Fitting a minibinder to an Enterovirga Nudix hydrolase domain-containing protein

This site asks a binder to cover aromatic and aliphatic side chains while accommodating both positive and negative charges around them. The target is a Nudix hydrolase domain-containing protein from Enterovirga, and the binder is a 68-residue minibinder that meets it mainly through its second and third helices. All structures here are computer models, and every effect on binding is predicted from them rather than measured.

Target sequence: MGKRRDGGPRKQVAALPLARDPSGALRVLMITSRETKRFIVPKGWPVKGEEDHSSAAIEAREEAGLVGWAHPKPIGSYLAWRRGKDHFELLRVRVFIFHVEGHLPTWKEKGERAIAWLTTDDAADLIDEPGLADIVLNLPRRLPKAWRSRSHVIPSILDVAGGHPMIA

Starting binder sequence: MLAEYLAEIIKNTDDEKILTDIGSIFESIMDSALKKFGKSNSPEYQEARYEYRRGHLKLSKKFDKLEE

A model of the two together, with the target as the first chain:
């Protein structure tokens, strides 16, 4: 549920799942959009009765099969144009870092989207929306200090990959 | 496409409907390039994508100012 069209951009929420590969490099989980196969992150409308970061976690589960939690403070936002019924809609997408705790064997959109763990550089190169690409490219600078500590550490991809390819 | 013309319009208007419509033009160009060429190293797809990202960035900066 976002703002009305005439009142400016409509709000969506997105989860940005992170993991470290065996070399220690930061990777982000990317999915493809259903229609145009563009690389995006799990995202959707805010869920009624849920905080924005909780809505983002729901999208991570439904679109990518991830279990975990989203940090309550967004790391950034970006603009996207989305084709609606008879016009394009302007969206403002709030991005929440997602801490992965596990991976489901089956989930709502399994098989409908390609899913891959990409380095931040490769992901930024493949993302079409420059605002999202900028968020991903600059993750080390954007991450809160708490997310860089061991108590909030980005998990090893070996623990959370769930069979999704770790590729560029 | 008329990248310089659209950039000049973006610079000189605060009308969110016009700005949203310009974004729709960039989206349509990108959709057409994707359909015609696919994601590839082809010069045509890469040029369309480059122009899309440049235009989108200008629009994003403009909307950021309007939302302040």
């Amino acid at each position: 549920m976002g703002k009305r069209r005439d009142g400016g951009p409509r709000k969506q929420v997105a989860a940005l799942p992170l993991a470290r590969d065996p070399s220690g490099a930061l990777r982000v989980l990317m999915i493809t959009s259903r229609e145009t196969k563009r690389f995006i992150v799990p995202k959707g409308w805010p869920v009624k009765g849920e905080e924005d970061h909780s809505s983002a976690a729901i999208e991570a589960r439904e679109e990518a099969g991830l279990v975990g939690w989203a940090h309550p403070k967004p790391i950034g936002s970006y603009l996207a144009w989305r084709r609606g019924k008879d016009h394009f809609e302007l969206l403002r997408v709030r991005v929440f870092i997602f801490h992965v705790e596990g991976h489901l064997p089956t989930w709502k959109e399994k098989g409908e989207r390609a899913i891959a763990w990409l380095t931040t550089d490769d992901a930024a190169d493949l993302i079409d929306e420059p605002g999202l690409a900028d968020i991903v490219l600059n993750l080390p600078r954007r991450l809160p200090k708490a997310w860089r500590s061991r108590s909030h550490v980005i998990p090893s991809i070996l623990d959370v990959a769930g069979g999704h390819p770790m590729i560029a | 496409m008329l990248a310089e013309y659209l950039a000049e319009i973006i610079k000189n208007t605060d009308d969110e409907k016009i700005l949203t419509d310009i974004g729709s033009i960039f989206e349509s160009i990108m959709d057409s390039a994707l359909k015609k060429f696919g994601k590839s190293n082809s010069p045509e797809y890469q040029e369309a994508r480059y122009e899309y990202r440049r235009g989108h960035l200008k629009l994003s900066k403009k909307f950021d100012k309007l939302e302040e």

Each trial modifies the current lead, initially the starting binder, and is judged against it. Target residues are always identified as such; all others belong to the binder.

Trial 1. Are asparagine in place of Thr20 and valine in place of His56 predicted to strengthen or weaken binding?

Result: They are predicted to strengthen it, and both enter the current lead. On helix 2, Asn20 keeps threonine's backbone hydrogen bond to target Trp81, adds hydrogen bonds to that tryptophan and the backbone of target Gly7, and rests against target Gly7 and Leu90. On helix 3, Val56 gives up histidine's hydrogen bond and packing with target Leu79 but stays against target Trp81 and Pro130. Glu16 also gains a salt bridge to target Arg5. Asparagine's small amide plausibly suits the exposed backbone, though neither replacement can be credited alone.

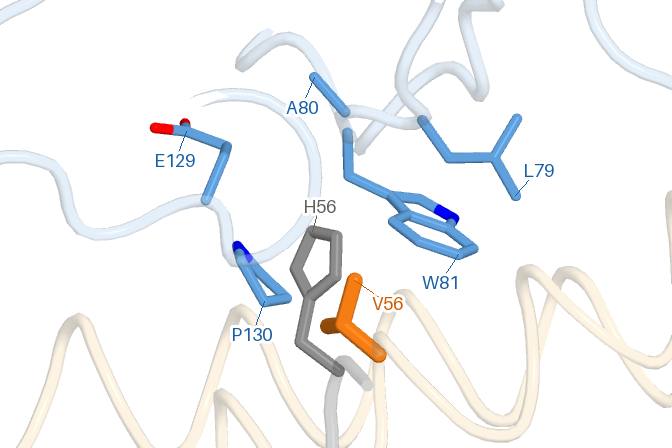
Valine (new, orange) in place of His56 (old, gray), with target Leu79, Trp81 and Pro130 in blue. Here and below, any dashes link polar atoms that lie close in one sampled model; some don't hold up in repeat predictions, and the text doesn't count them.

Trial 2. Is leucine in place of Lys39 a favourable change for binding?

Result: No, it is predicted to be highly unfavourable. Lys39, in the loop between the contacting helices, only grazes target Lys37, Arg38, Phe39 and Leu126, yet the leucine variant cannot be placed reliably on the target. Such light contacts do not explain so large a loss.

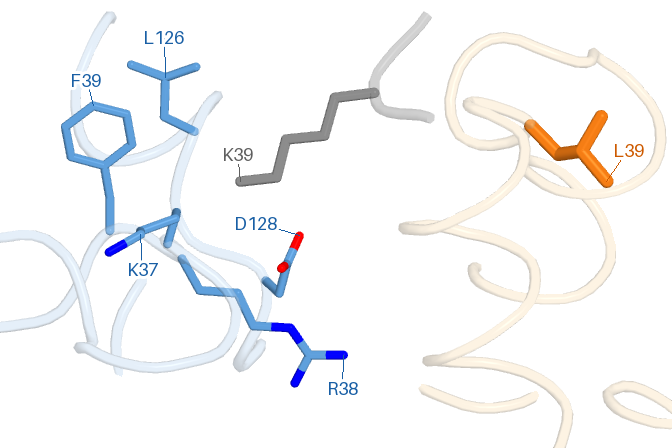
Leucine in place of Lys39, overlaid on the earlier pose, with target Lys37, Arg38 and Phe39.

Trial 3. With proline in place of Phe63, does the binder hold the target more or less avidly?

Result: Far less avidly, the prediction suggests. Phe63 on helix 3 nestles against target Pro9, Leu79 and Leu90, whereas the variant has no dependable bound arrangement. Proline removes the aromatic ring and lacks a backbone amide hydrogen, so it may disrupt both the packing and the helix.

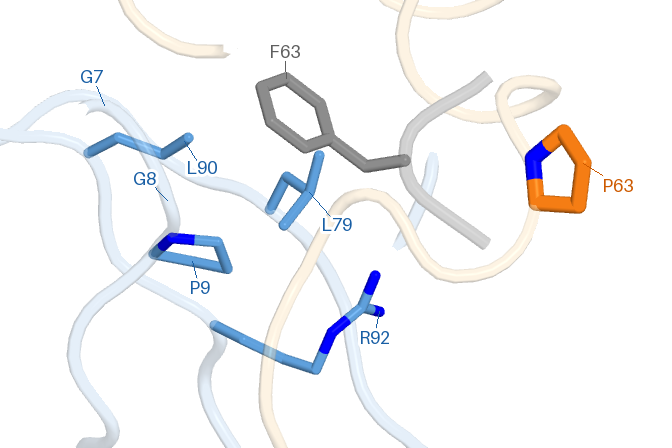
Proline in place of Phe63, overlaid on the earlier pose, with target Pro9, Leu79 and Leu90.

Trial 4. If we introduce proline in place of Glu16, valine in place of Arg53 and leucine in place of Phe63, does binding go down?

Result: Yes, predicted binding drops steeply. Pro16 on helix 2 loses the salt bridge to target Arg5. Val53 on helix 3 still meets target Pro130 but cannot make arginine's hydrogen bonds to the backbone of target Ile127 and Asp128. Leu63 reaches target Leu79 but no longer target Pro9 or Leu90. Any of these losses could contribute.

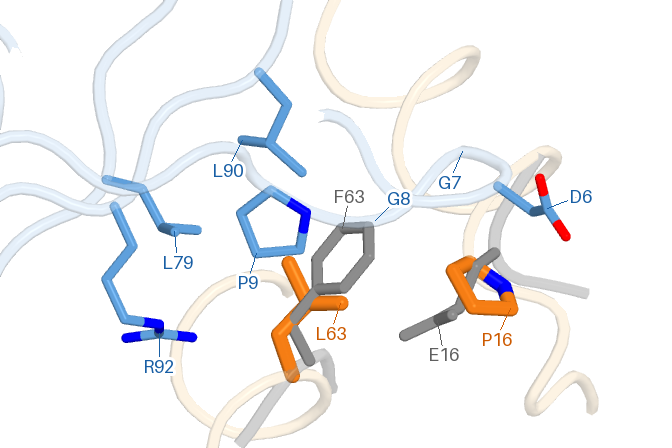
Leucine in place of Phe63 and proline in place of Glu16, with target Gly7, Pro9, Leu79 and Leu90.

Trial 5. Would the binder bind better or worse with threonine in place of Glu67?

Result: Neither; predicted binding is similar, and Glu67 stays. Threonine gives up a salt bridge to target Arg92 and only brushes target Arg5. This bridge at the end of helix 3 seems dispensable, perhaps because water competes well for exposed charges.

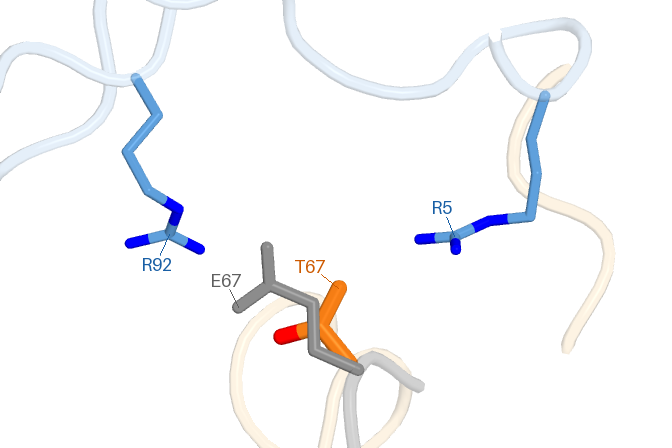
Threonine in place of Glu67, with target Arg5 and Arg92.

Trial 6. Consider aspartate in place of Glu16, arginine in place of Lys17 and glutamate in place of Arg53. Are they worth making?

Result: Probably not; binding is predicted to fall sharply. Asp16 preserves the salt bridge to target Arg5, and Arg17 adds one to target Asp6. Glu53, however, loses the hydrogen bonds to the backbone of target Ile127 and Asp128. It also brings negative charge toward an acidic target loop, which may outweigh the new pairing, although its effect is not isolated.

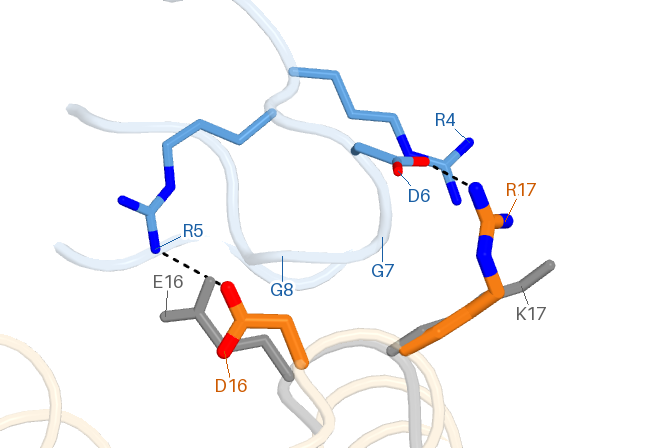
Aspartate in place of Glu16 and arginine in place of Lys17, with target Arg5 and Asp6 and the old binder overlaid on the new pose.

Trial 7. Is isoleucine in place of Arg49 predicted to strengthen or weaken binding?

Result: It is predicted to weaken it. From helix 3, Arg49 hydrogen-bonds to the backbone of target Asp125 and Ile127 and forms a salt bridge with target Asp128. Isoleucine merely leans on that last residue, suggesting that hydrocarbon is a poor substitute for a charged hydrogen-bond donor here.

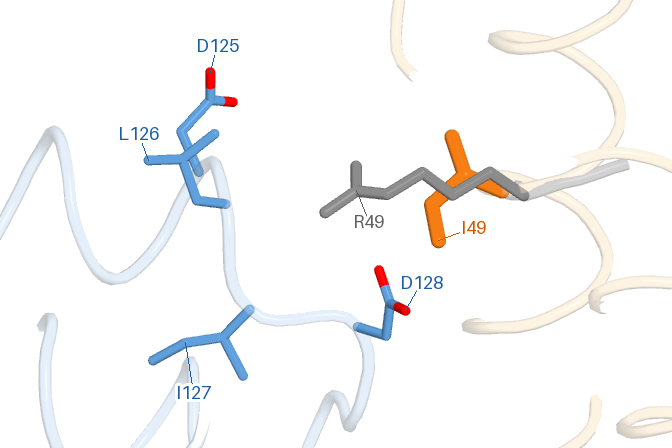
Isoleucine in place of Arg49, with target Asp125, Ile127 and Asp128.

Trial 8. Is tryptophan in place of Asn20 a favourable change for binding?

Result: No, the prediction is strongly unfavourable. Asn20 links target Gly7 and Trp81 through hydrogen bonds, and with tryptophan no trustworthy pose emerges. The bulky indole probably cannot fit the space or reproduce the amide's bonding.

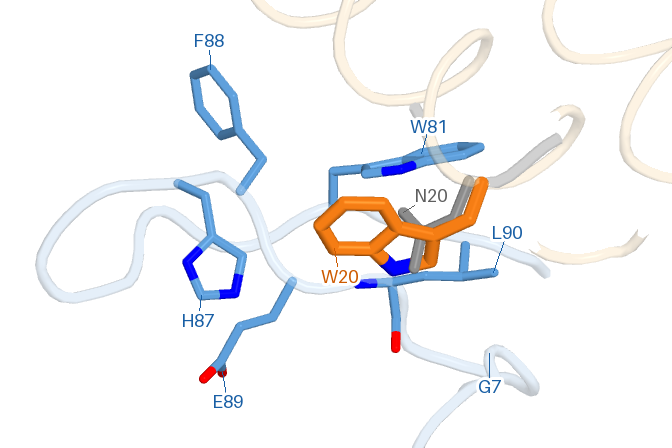
Tryptophan in place of Asn20, with target Gly7, Trp81 and Leu90.

Trial 9. With arginine in place of Lys17, does the binder hold the target more or less avidly?

Result: Less avidly, according to the prediction. Lys17 on helix 2 skims target Asp6 and Gly7, while arginine finds no lasting partner, so its salt bridge from trial 6 does not recur. Asn20 also loses its backbone hydrogen bond to target Trp81, hinting at an indirect cost.

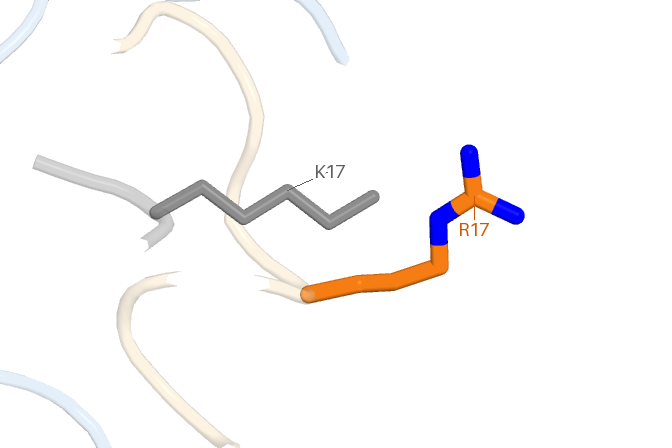
Arginine in place of Lys17, with the old binder overlaid on the new pose and no target residue near enough to draw.

Trial 10. If we introduce glutamate in place of Ser28 and leucine in place of Lys39, does binding go down?

Result: Yes, predicted binding drops. On helix 2, Glu28 turns serine's faint contact with target Phe88 into packing and forms a salt bridge to target Arg83. Leu39 makes no persistent contact. Given trial 2, leucine is the likelier liability.

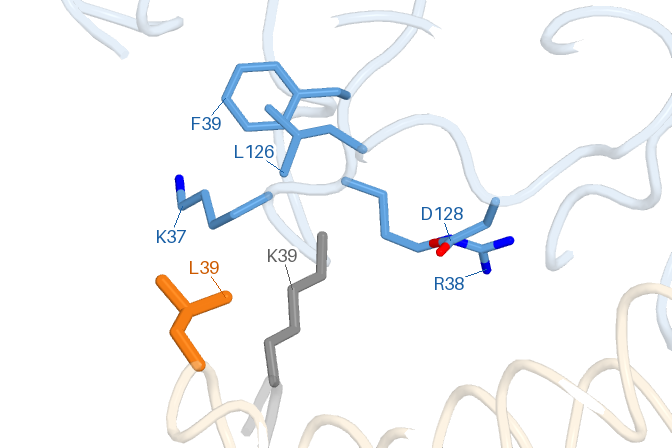
Leucine in place of Lys39, with target Lys37, Arg38 and Asp128.

Trial 11. Would the binder bind better or worse with lysine in place of Glu16?

Result: Much worse, as modelled. Glu16 pairs with target Arg5 and lies along target Gly7 and Gly8, and lysine keeps none of this. The binder shifts, and Asn20 loses its hold on target Gly7 and its backbone bond to target Trp81. Repulsion between lysine and target Arg5 is a plausible trigger.

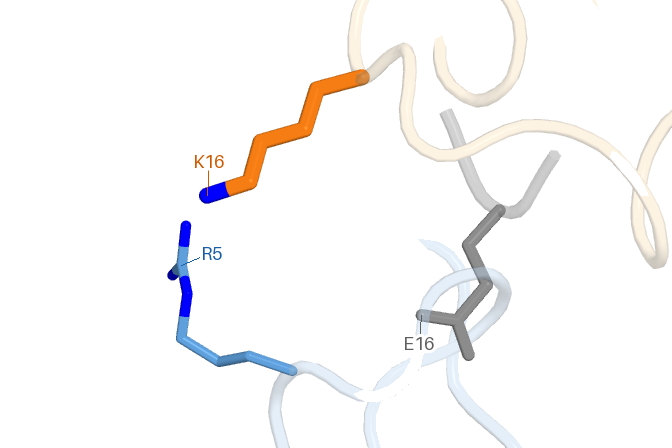
Lysine in place of Glu16, with target Arg5 and the old binder overlaid on the new pose.

Trial 12. Consider tryptophan in place of Phe63 and glutamine in place of Glu67. Are they worth making?

Result: Probably not; a large fall in binding is predicted. Trp63 retains phenylalanine's partners, while Gln67 loses the salt bridge to target Arg92. Elsewhere, Glu16 loses its bridge to target Arg5, and Asn20 parts from target Gly7. Since the Glu67 bridge was expendable in trial 5, the larger ring is the main suspect, perhaps displacing the target's glycine-rich loop.

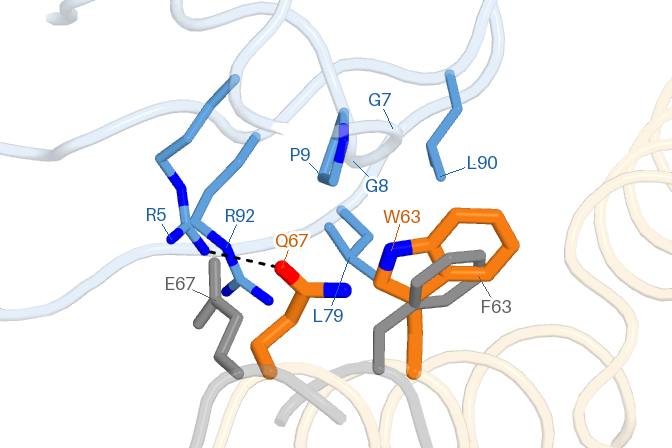
Tryptophan in place of Phe63 and glutamine in place of Glu67, with target Pro9, Leu79, Leu90 and Arg92.

Trial 13. Are arginine in place of Glu16 and isoleucine in place of Leu34 predicted to strengthen or weaken binding?

Result: They are predicted to weaken it greatly. Arg16 sets a positive charge beside target Arg5, where there was a salt bridge, and Ile34 on helix 2 loosens leucine's contact with target Arg38. Charge repulsion would agree with trial 11, though both replacements may contribute.

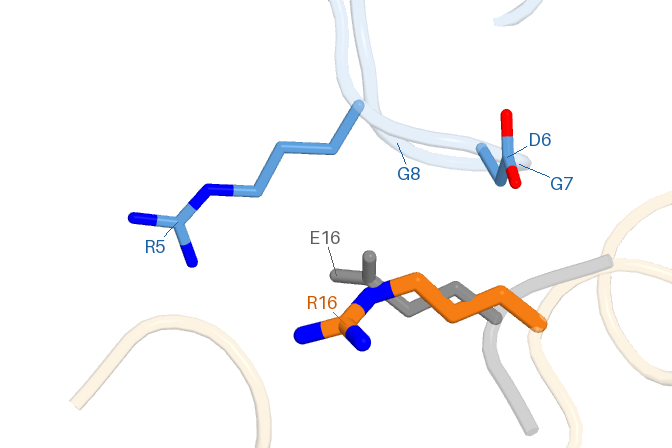
Arginine in place of Glu16, with target Arg5, Asp6 and Gly7.

Trial 14. Is glutamate in place of Asp31 a favourable change for binding?

Result: Yes, it is predicted to be favourable, and it joins the current lead. Glu31 on helix 2 keeps aspartate's salt bridge to target Arg83 and now also lies against target Thr36 and Phe88. The extra methylene appears to add packing without sacrificing the charge pair.

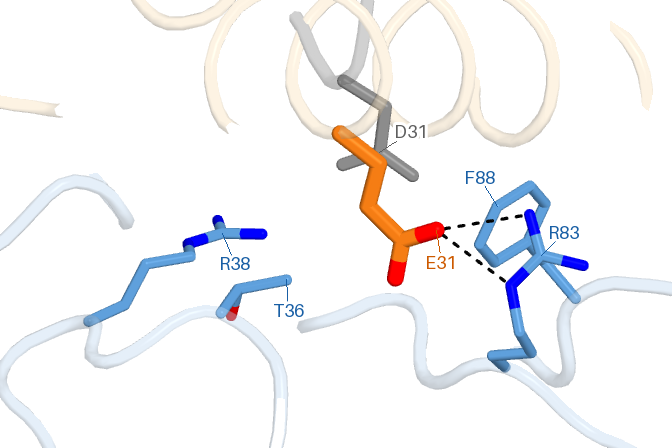
Glutamate in place of Asp31, with target Thr36, Arg83 and Phe88.

Trial 15. With methionine in place of Glu16, glutamate in place of Ser28 and serine in place of Leu57, does the binder hold the target more or less avidly?

Result: More avidly, the prediction suggests, and all three pass into the current lead. Met16 gives up the salt bridge but lies along target Arg5, Gly7 and Gly8, so a negative charge seems optional there. Glu28 maintains contact with target Phe88 and adds a bridge to target Arg83, while Ser57 on helix 3 largely withdraws from target Pro130. Their individual contributions cannot be separated.

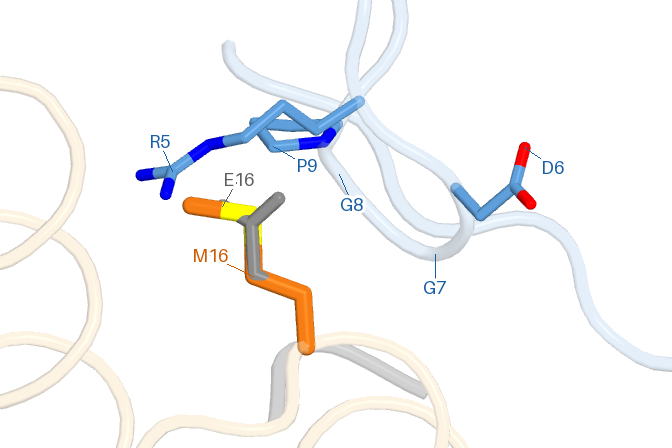
Methionine in place of Glu16, with target Arg5, Gly7 and Gly8.

Trial 16. If we introduce glycine in place of Ser24 and lysine in place of Arg49, does binding go down?

Result: Yes, it is predicted to drop. Gly24 loses serine's packing against target Phe88 and may make helix 2 less stable. Lys49 keeps the bridge to target Asp128 and the bond to the backbone of target Asp125, but bonds to target Leu126 instead of target Ile127. Either the lost packing or the altered bonding could be responsible.

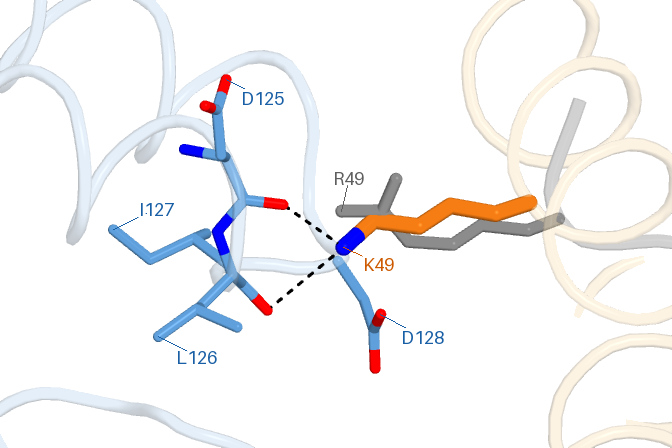
Lysine in place of Arg49, with target Asp125, Leu126, Ile127 and Asp128.

Trial 17. Would the binder bind better or worse with only isoleucine in place of Leu34?

Result: Worse, as modelled. Both side chains touch target Arg38, so the local contacts do not explain the decline. Farther away, Arg53 loses its bond to the backbone of target Asp128, and Phe63 separates from target Trp81. Isoleucine branches close to the backbone and may subtly alter how the helix sits.

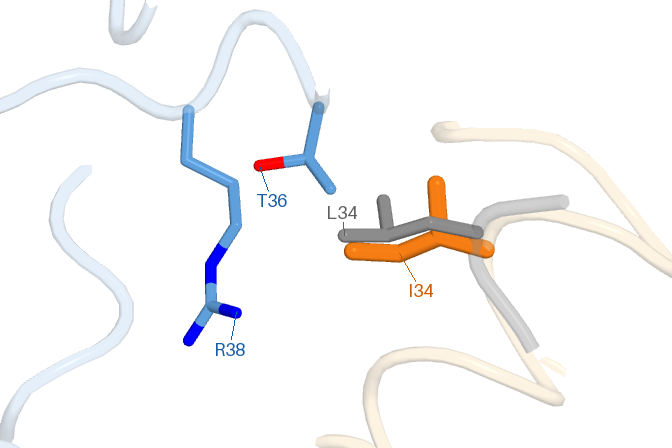
Isoleucine in place of Leu34, with target Thr36 and Arg38.

Trial 18. Consider glycine in place of Ser24, leucine in place of Lys39 and lysine in place of Arg49. Are they worth making?

Result: Probably not; binding is predicted to fall. Gly24 again retreats from target Phe88, and Leu39 forfeits the hydrogen bond that Lys39 makes to the backbone of target Lys37 in the current lead. Lys49 bonds to the backbone of target Asp125, Leu126 and Ile127 and pairs with target Asp128, apparently without offsetting those losses.

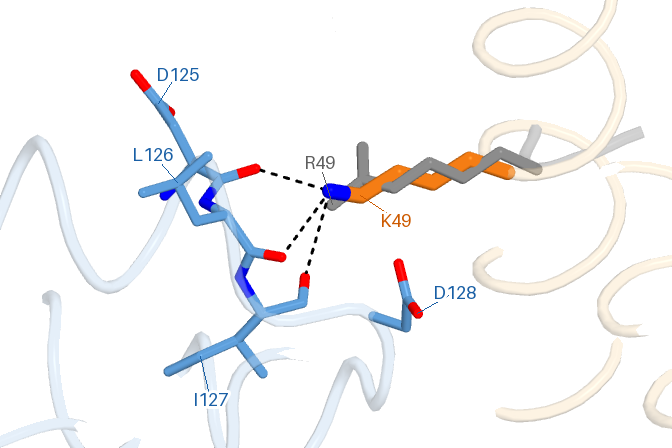
Lysine in place of Arg49, with target residues Asp125 through Asp128.

Trial 19. Is isoleucine in place of Gln46 predicted to strengthen or weaken binding?

Result: Neither; predicted binding stays about the same, and Gln46 is kept. Neither side chain at this helix 3 position engages the target consistently. Phe63 loses contact with target Trp81 here too, so that loss alone is unlikely to explain trial 17.

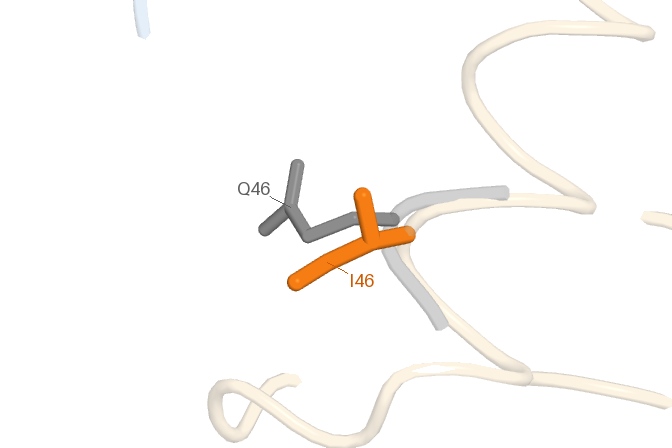
Isoleucine in place of Gln46, with no target residue near enough to draw.

The best design overall comes from trial 15 and carries Met16, Asn20, Glu28, Glu31, Val56 and Ser57. Its interface is modelled with confidence, and it is predicted to bind far better than the starting binder.

Final binder sequence: MLAEYLAEIIKNTDDMKILNDIGSIFEEIMESALKKFGKSNSPEYQEARYEYRRGVSKLSKKFDKLEE

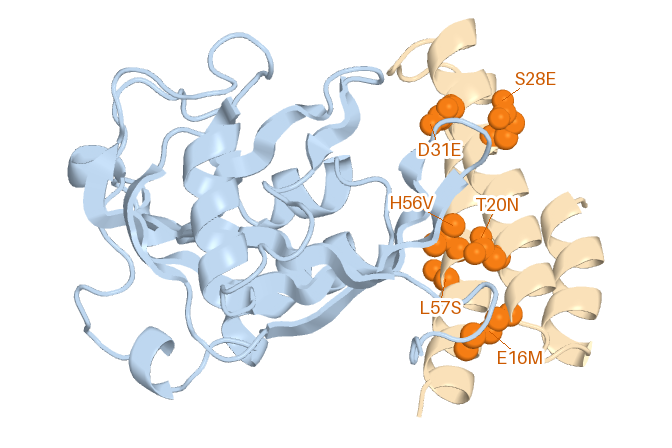
The final complex, with the target pale blue, the binder pale orange and side chains that differ from the start as orange spheres.

The predictions favour a binder that covers the target's nonpolar patch with well-sized side chains: Val56 against target Trp81 and Pro130, and Phe63 against target Pro9, Leu79 and Leu90. Beside the target's glycine-rich loop, they favour a compact hydrogen-bonding amide at binder position 20 and methionine or glutamate at position 16. Around this centre they favour complementary charges, with Glu28 and Glu31 reaching target Arg83 and Phe88, and Arg49 and Arg53 donating hydrogen bonds to the backbone around target Asp128.

They argue against positive charge at binder position 16, great bulk at 20, leucine at 39, isoleucine at 49 and proline at 63. Glycine at 24, removal of Arg53, and leucine or tryptophan at 63 also look unpromising, though these appear only alongside other replacements. Even conservative exchanges of Lys17 and Leu34 carry a predicted cost, whereas positions 46 and 67 each tolerate the single replacement tried there.